Mutational analysis of a minibinder against bacterial phosphoserine phosphatase

The target is a bacterial phosphoserine phosphatase.

Target sequence: MRHTQNSAPPARSLLVSDFDGTMTREDFYQLTIKNLLPADVPDYWVDYRAGRITHFQALQAYFAAIRADESTVRAIVERMQLDPKIATGVRNLDRAGWDVMITSAGCAWYIRILLAEAGVDVPVFANPGRFEEGRGLLMEPPAPGPFFSPTLGVDKAAVVRQGLLDHRLVAFAGDGFPDLDAARLVPESLRFARADLAQALTGEGLRFQPFNCWSEIARALCDLDRTESARAGATESSS

Starting binder sequence: MSKKDRLSRKELMAEIYPELDKLIKDPSLNKKEFKKEVMKILKDFGFTPEEIEEYGDLYSESLWQQAIWLRKIRRRRGRR

In silico complex, binder last:
Amino acid sequence: MRHTQNSAPPARSLLVSDFDGTMTREDFYQLTIKNLLPADVPDYWVDYRAGRITHFQALQAYFAAIRADESTVRAIVERMQLDPKIATGVRNLDRAGWDVMITSAGCAWYIRILLAEAGVDVPVFANPGRFEEGRGLLMEPPAPGPFFSPTLGVDKAAVVRQGLLDHRLVAFAGDGFPDLDAARLVPESLRFARADLAQALTGEGLRFQPFNCWSEIARALCDLDRTESARAGATESSS
Amino acid sequence: MSKKDRLSRKELMAEIYPELDKLIKDPSLNKKEFKKEVMKILKDFGFTPEEIEEYGDLYSESLWQQAIWLRKIRRRRGRR
């Protein structure tokens, strides 16, 4: 089949990013366990690791066990420590031809709080939820569809596959085991990993770009475009 | 006389997804119109007023995120 004629600006690229531990320093569920749960709440993460419940079920159970009031929970959300340069990073990526979107197995409730405070407006594919005093953070799976996962809520690999159909380049950034299938779909130079994801990729012999904070990823992708432009210019002038 | 058990909320969402998918793909709706149409579909497929009160906004927002992403892709590809 004939490809679409490109007479407009070049096609854009896409960064698909995890949120907890990738755009932030801390995961919300870990802060929840440390700070927000009654003493008698089971260790659902043991059940998840044993395969008795899904990742989604474990998070849903932890978040529904919160009994602190909303102002206390919002203070804990702030302790996730969103990268302070995120707005600048998203803006610089946009100028370099990169769209940003978030895929998360966590809850859109705290993600939207942090993004709104940073003035960042990017698509968020995450599990919907709302906070109710006395009932905790009530997380629900998203609507069924091509990006639905029965175990995570959101199928991050399906999002990356769609991105690869529609964009010049796709990069992926993550930090946890749920990111592995998505991370496999992008080339080494566009695969950003830390923590458990980095360990899993190493165990499979797959290379990746390490990072300490999200703004390093933004810088690396912006630098990639500058290097590409300089290389193209040098080639033409040397003849 | 026992009544037939209703489908779970998850099962209802799966049954109505084809109608929701049409809304996701419709570029003519703004966010307010989109939410109104989602609420109508939930009601038409048997969500109770209580379920709509509790979950309607959550589902509408989740579906709207898919819609705005698809509009962004289509705008780039469909200018011709």

All structures of the complex are computed, and the effects on binding drawn from them are predictions rather than measurements.

1. The first mutant carries R76N, in helix 3 of the binder. R76 forms a salt bridge with target D99, but also lies against target R12, bringing two positive charges together. Predicted affinity rises sharply, and this mutant becomes the current lead. N76 rests on target A11 and R12 and hydrogen-bonds to the backbones of target R12 and D166. Elsewhere, binder K72 gains contact with target P123, while binder R79 comes near the like charge of R12. Exchanging a repulsion at position 76 for backbone hydrogen bonds probably outweighs the lost salt bridge.

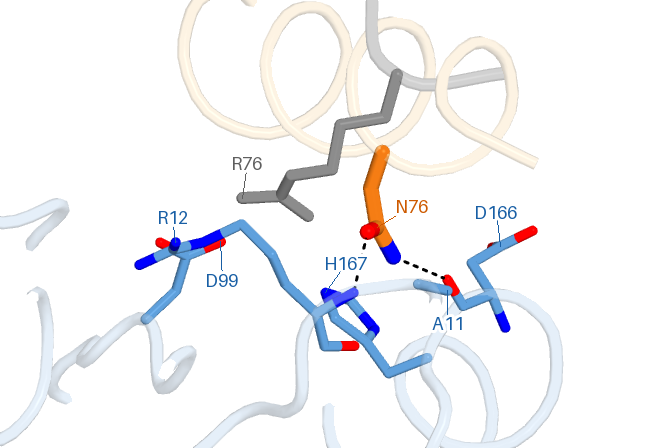
R76N is shown with the old side chain in gray, the new one in orange, and target A11, R12, D99, D166 and H167 in blue. The close-ups each come from a single predicted structure, whose polar contacts are dashed; only those that persist from model to model count as bonds in the text.

2. R9K+R77I, made with N76 in place, alters two salt-bridging residues: R9 in helix 1 pairs with target E140, and R77 in helix 3 lies against and pairs with target D166. The mutant ranks far worse than the current lead. The binder cannot be placed on the target with confidence, so its new contacts are unknown. Lysine keeps a positive charge whereas isoleucine does not, making R77I the likelier cause, although the two mutations are not separated here.

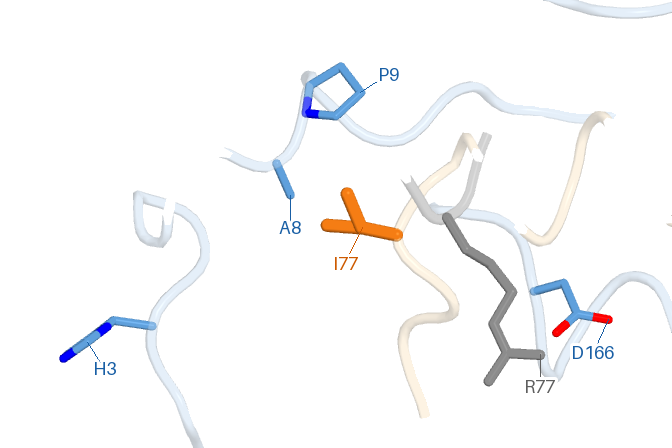
R77I is shown with target H3, A8, P9 and D166.

3. E54I+L58Y changes two residues a turn apart in helix 3. E54 forms salt bridges with target R130 and R135 and a backbone hydrogen bond with R130, while sitting near the like charge of target E132. L58 covers target P128, G129 and R130. The pair is predicted to be neutral and is not carried forward. I54 only grazes R130, but Y58 keeps the leucine's contacts, reaches target E140, and hydrogen-bonds to R130 and the backbone of target L138. Binder Y59 gains contact with target P142 to P144, whereas binder R9 and Y55 lose E140 and binder M13 loses A143. These gains and losses may simply cancel.

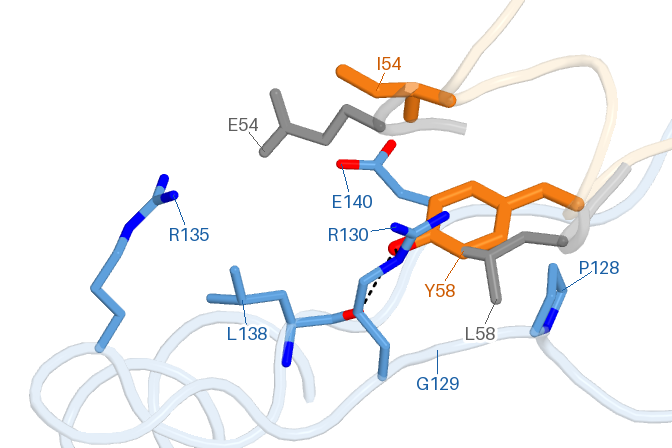
E54I+L58Y is shown with target P128, G129, R130, R135, L138 and E140.

4. Q66N+R79L shortens a helix 3 glutamine that rests on target F125 and replaces a terminal loop arginine that lies against the similarly charged target R12. The predicted effect is negative. N66 makes only marginal contact with target F125 and F147, and L79 has no stable partner. Any relief of repulsion seems insufficient to offset the lost packing, though either mutation could be responsible.

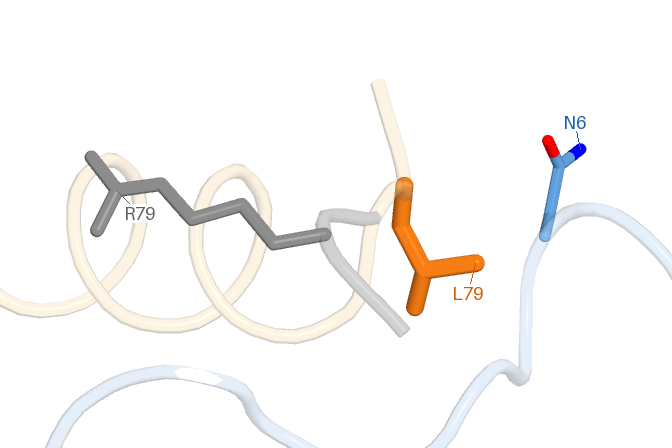
R79L is shown with target N6, with the previous binder superposed on the new pose.

5. Q66M, made alone, puts a flexible hydrophobic side chain in place of the glutamine on target F125. This mutation is predicted to impair binding. M66 still lies against F125, and the only other change is that binder E54 is no longer close to target E132. The contacts do not explain the decline, but added hydrophobicity alone appears not to help here.

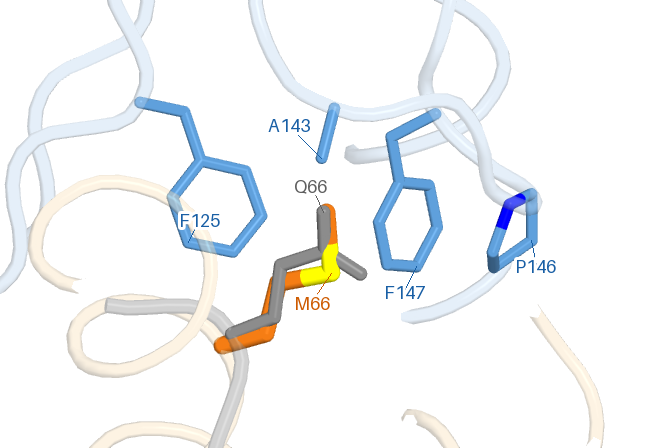
Q66M is shown with target F125, A143, P146 and F147.

6. M13H alters a helix 1 methionine that sits on A143 and P144 in a target loop. Predicted affinity falls steeply. H13 retains only P144, while binder Y59 takes up contact with A143. Further away, binder E54 loses its salt bridge with target R130, and binder R79 is no longer near the charge of target R12. The rigid, more polar imidazole probably fits this nonpolar loop less well than methionine, and the distant changes suggest that the binder shifts as a result.

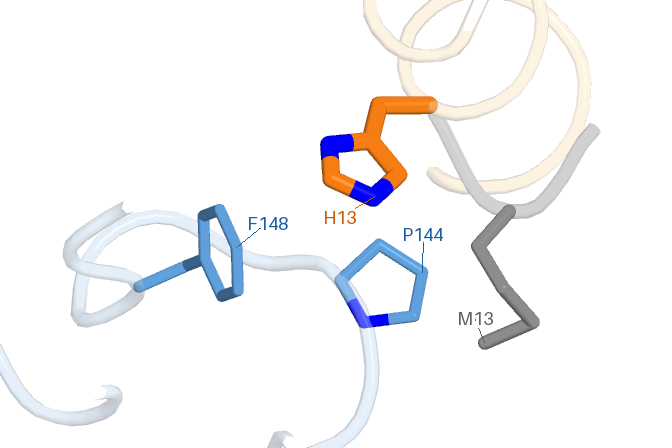
M13H is shown with target P144 and F148, with the previous binder superposed on the new pose.

7. Q65R+K72Y changes two residues in helix 3. Q65 hydrogen-bonds to the backbone of target V124 and contacts both V124 and F125, while K72 lies on target P123. The combination is predicted to be strongly deleterious. No reliable arrangement of the complex emerges. An arginine at position 65 might be too long to preserve the backbone hydrogen bond, but the bulky ring at position 72 could also contribute.

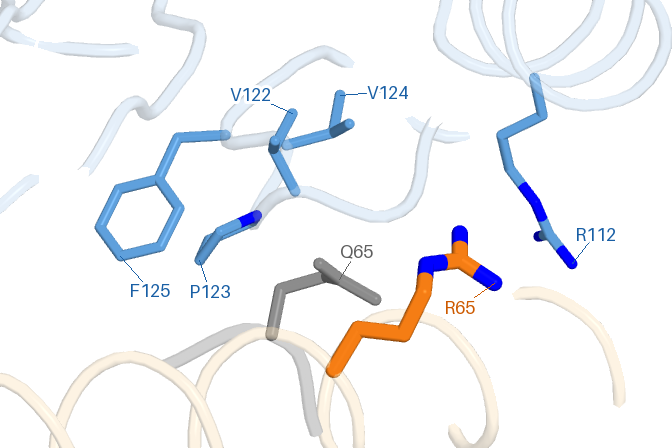
Q65R is shown with target R112 and V122 to F125, with the mutant superposed on the earlier design's pose.

8. R77K substitutes lysine for the arginine that lies against target D166 and forms a salt bridge with it. Predicted affinity is essentially unchanged, so the current lead keeps R77. K77 preserves both interactions with D166, and binder R79 gains a contact with target P10. The position therefore seems to need a positive charge on a long side chain, rather than the guanidinium group in particular.

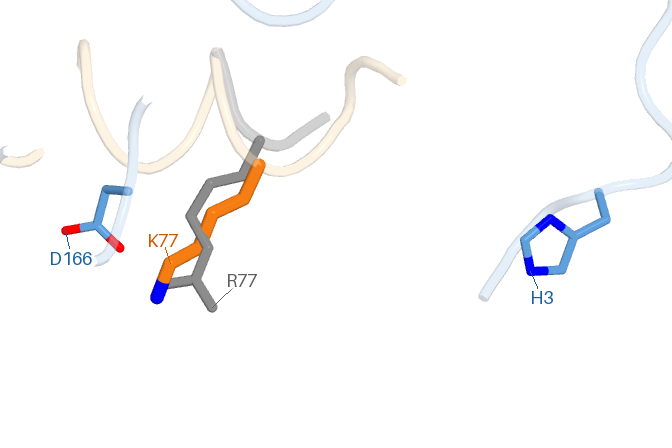
R77K is shown with target H3 and D166.

9. R77Q+R80Y replaces both the partner of target D166 and the binder's last residue, which only brushes target S7, A8 and P9. This mutant ranks far worse than the current lead. Q77 loses the salt bridge and scarcely reaches D166, and Y80 finds no lasting contact. Binder S62 gains contact with target P128, and binder R79 leaves the vicinity of the charge on target R12. Since R80 had little contact to lose, the missing ion pair is the more plausible cause, although R77Q is not tested alone.

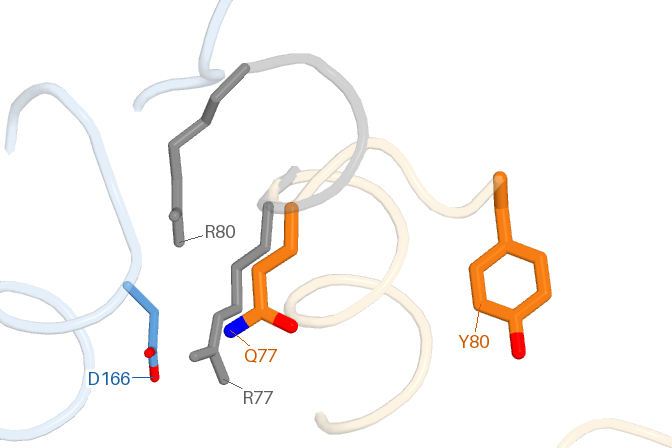
R77Q+R80Y is shown with target D166, with the previous binder superposed on the new pose.

10. R77E reverses the charge of the residue paired with target D166, with no accompanying mutation. The predicted effect is strongly negative. E77 now places one carboxylate beside another, presumably turning attraction into repulsion. Binder R79 again leaves the like charge of target R12, without rescuing the design. Together with R77K, this single mutation points to charge as the main requirement at position 77.

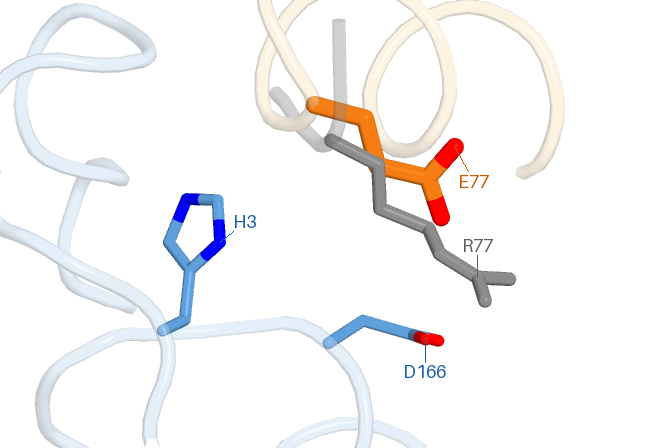
R77E is shown with target H3 and D166.

11. R77I+R79D places a branched hydrophobic residue where R77 pairs with target D166, and an acid where R79 lies against target R12. A large fall in predicted affinity follows. I77 hardly touches D166, and D79, which could in principle pair with R12, makes no consistent contact. Binder L58 also loses target R130, and binder E54 is no longer near target E132. The result again fits a dependence on the D166 salt bridge, though a cost from D79 cannot be excluded.

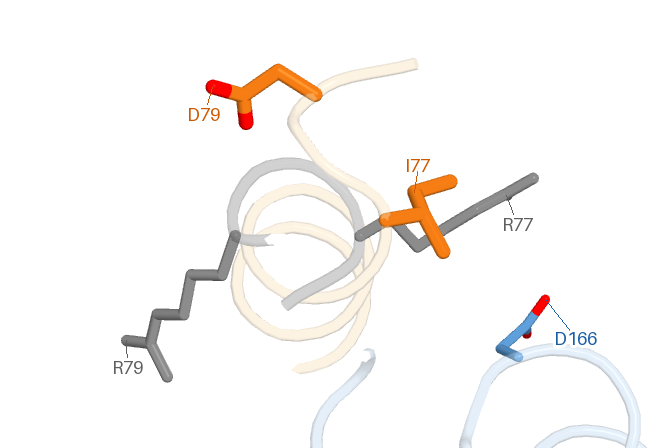
R77I+R79D is shown with target D166, with the previous binder superposed on the new pose.

12. E61D+R77F shortens a helix 3 glutamate that rests against target R112 and makes the partner of target D166 aromatic. The pair is predicted to impair binding severely. D61 only just reaches R112, while F77 lies on target P10 and D166 but cannot form a salt bridge. Binder E54 loses its packing against target R130, and binder R79 is no longer near the charge of target R12. Surface contact at position 77 apparently does not replace charge, although the shorter acid may share the blame.

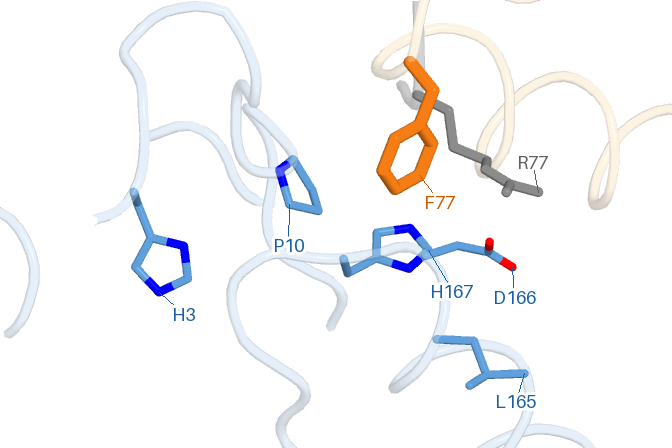
R77F is shown with target H3, P10, L165, D166 and H167.

13. E61Y+Q65R changes the glutamate against target R112 together with the glutamine that contacts target V124 and F125 and bonds to the V124 backbone. The mutant ranks far worse than the current lead, and its placement is too uncertain for contacts to be assigned. Both mutants containing Q65R behave this way, which casts suspicion on the arginine, perhaps through a lost hydrogen bond or repulsion from R112. Each carries a second mutation, however, so this remains an inference.

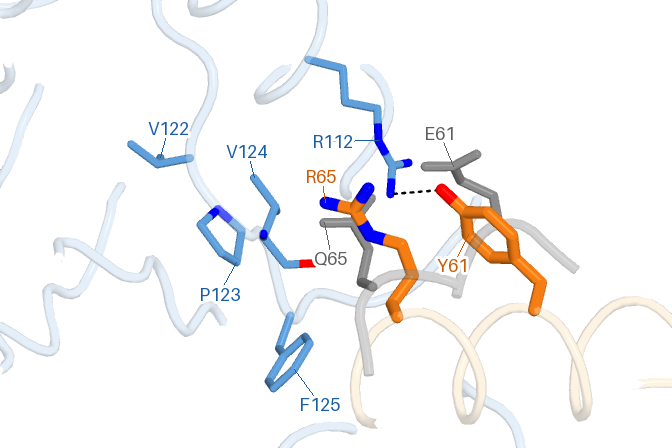
E61Y+Q65R is shown with target R112, V122, P123, V124 and F125.

14. L58T+R74M replaces the leucine over target P128, G129 and R130, along with a helix 3 arginine that has no stable target contact. The combination is predicted to be beneficial, and both mutations join N76 in the current lead. T58 keeps G129 and R130, while P128 is now contacted by binder S62. Binder L63 loses target A143, and M74 likewise has no stable partner. The smaller threonine may let the helix settle differently against the target, but an indirect effect of M74 is also possible.

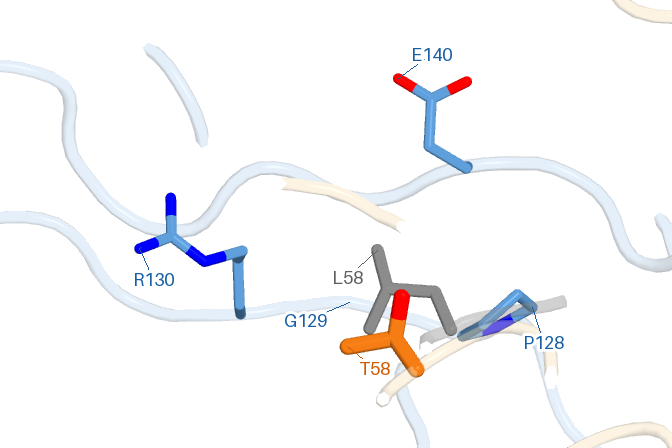
L58T is shown with target P128, G129, R130 and E140.

15. L20M+S62V is made on this updated lead. L20, in helix 1, makes no persistent contact with the target, whereas S62, in helix 3, sits against target P128. Predicted affinity falls sharply, and the mutations are not kept. The model gives no trustworthy placement from which to read contacts. A β-branched valine may crowd P128 or destabilize the helix, or M20 may disturb the binder's own packing.

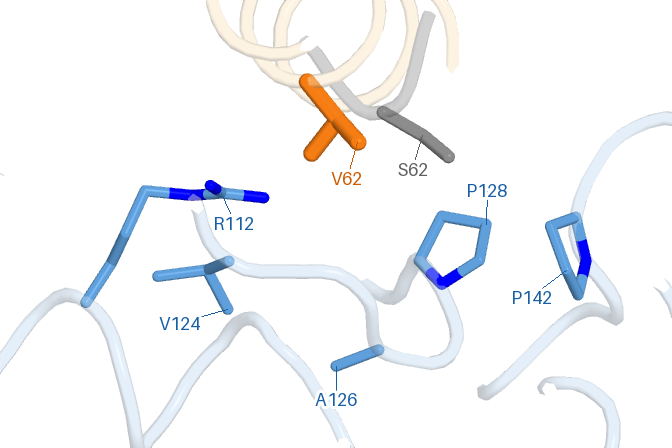
S62V is shown with target R112, V124, A126, P128 and P142, with the mutant superposed on the earlier design's pose.

The best design overall is mutant 14, which carries L58T+R74M+R76N relative to the starting binder. It ranks far better than the start, and its interface is predicted with confidence.

Final binder sequence: MSKKDRLSRKELMAEIYPELDKLIKDPSLNKKEFKKEVMKILKDFGFTPEEIEEYGDTYSESLWQQAIWLRKIMRNRGRR

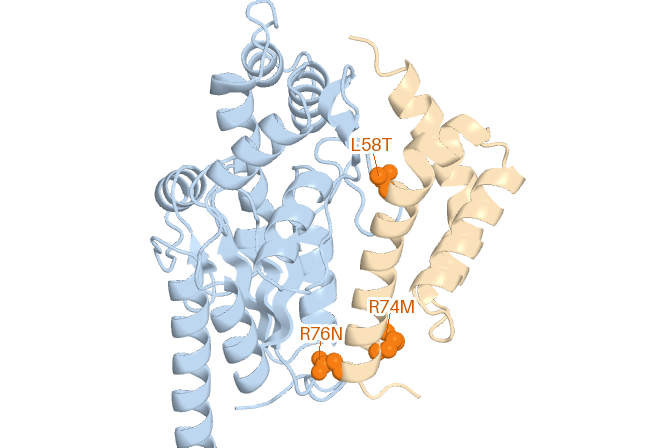
The final complex is shown with the target in pale blue, the binder in pale orange, and the side chains that differ from the start as orange spheres.

The predictions favor a binder that engages this target mainly through helix 3, with the clearest preferences near target R12 and D166. At binder position 76, a short, neutral asparagine that bonds to the target backbone is much preferred to arginine. Position 77 calls for arginine or lysine to pair with D166, and every mutant lacking that charge ranks far worse.

Along the middle of the helix, the predictions favor keeping binder Q65 on the backbone of target V124, Q66 on target F125, and E61 on target R112, with which it forms a salt bridge in the final design. The small binder residues T58 and S62 suit target P128 to R130, although position 58 also accommodates tyrosine alongside E54I. Apart from Q66, these preferences rest on paired mutations. In helix 1, methionine is favored over histidine at position 13, beside target A143.

Other contacts in the final model are never tested individually. Binder W69 lies against target M101, P123, F125, F147, V159 and Q162, binder Y17 covers target A143 to P146, and binder R9 and E54 pair with target E140 and R135, respectively. The changes to avoid, according to the predictions, are restoring arginine at position 76, removing or reversing the charge at 77, and introducing histidine at 13 or methionine at 66; with less certainty, the same holds for arginine at 65 and valine at 62.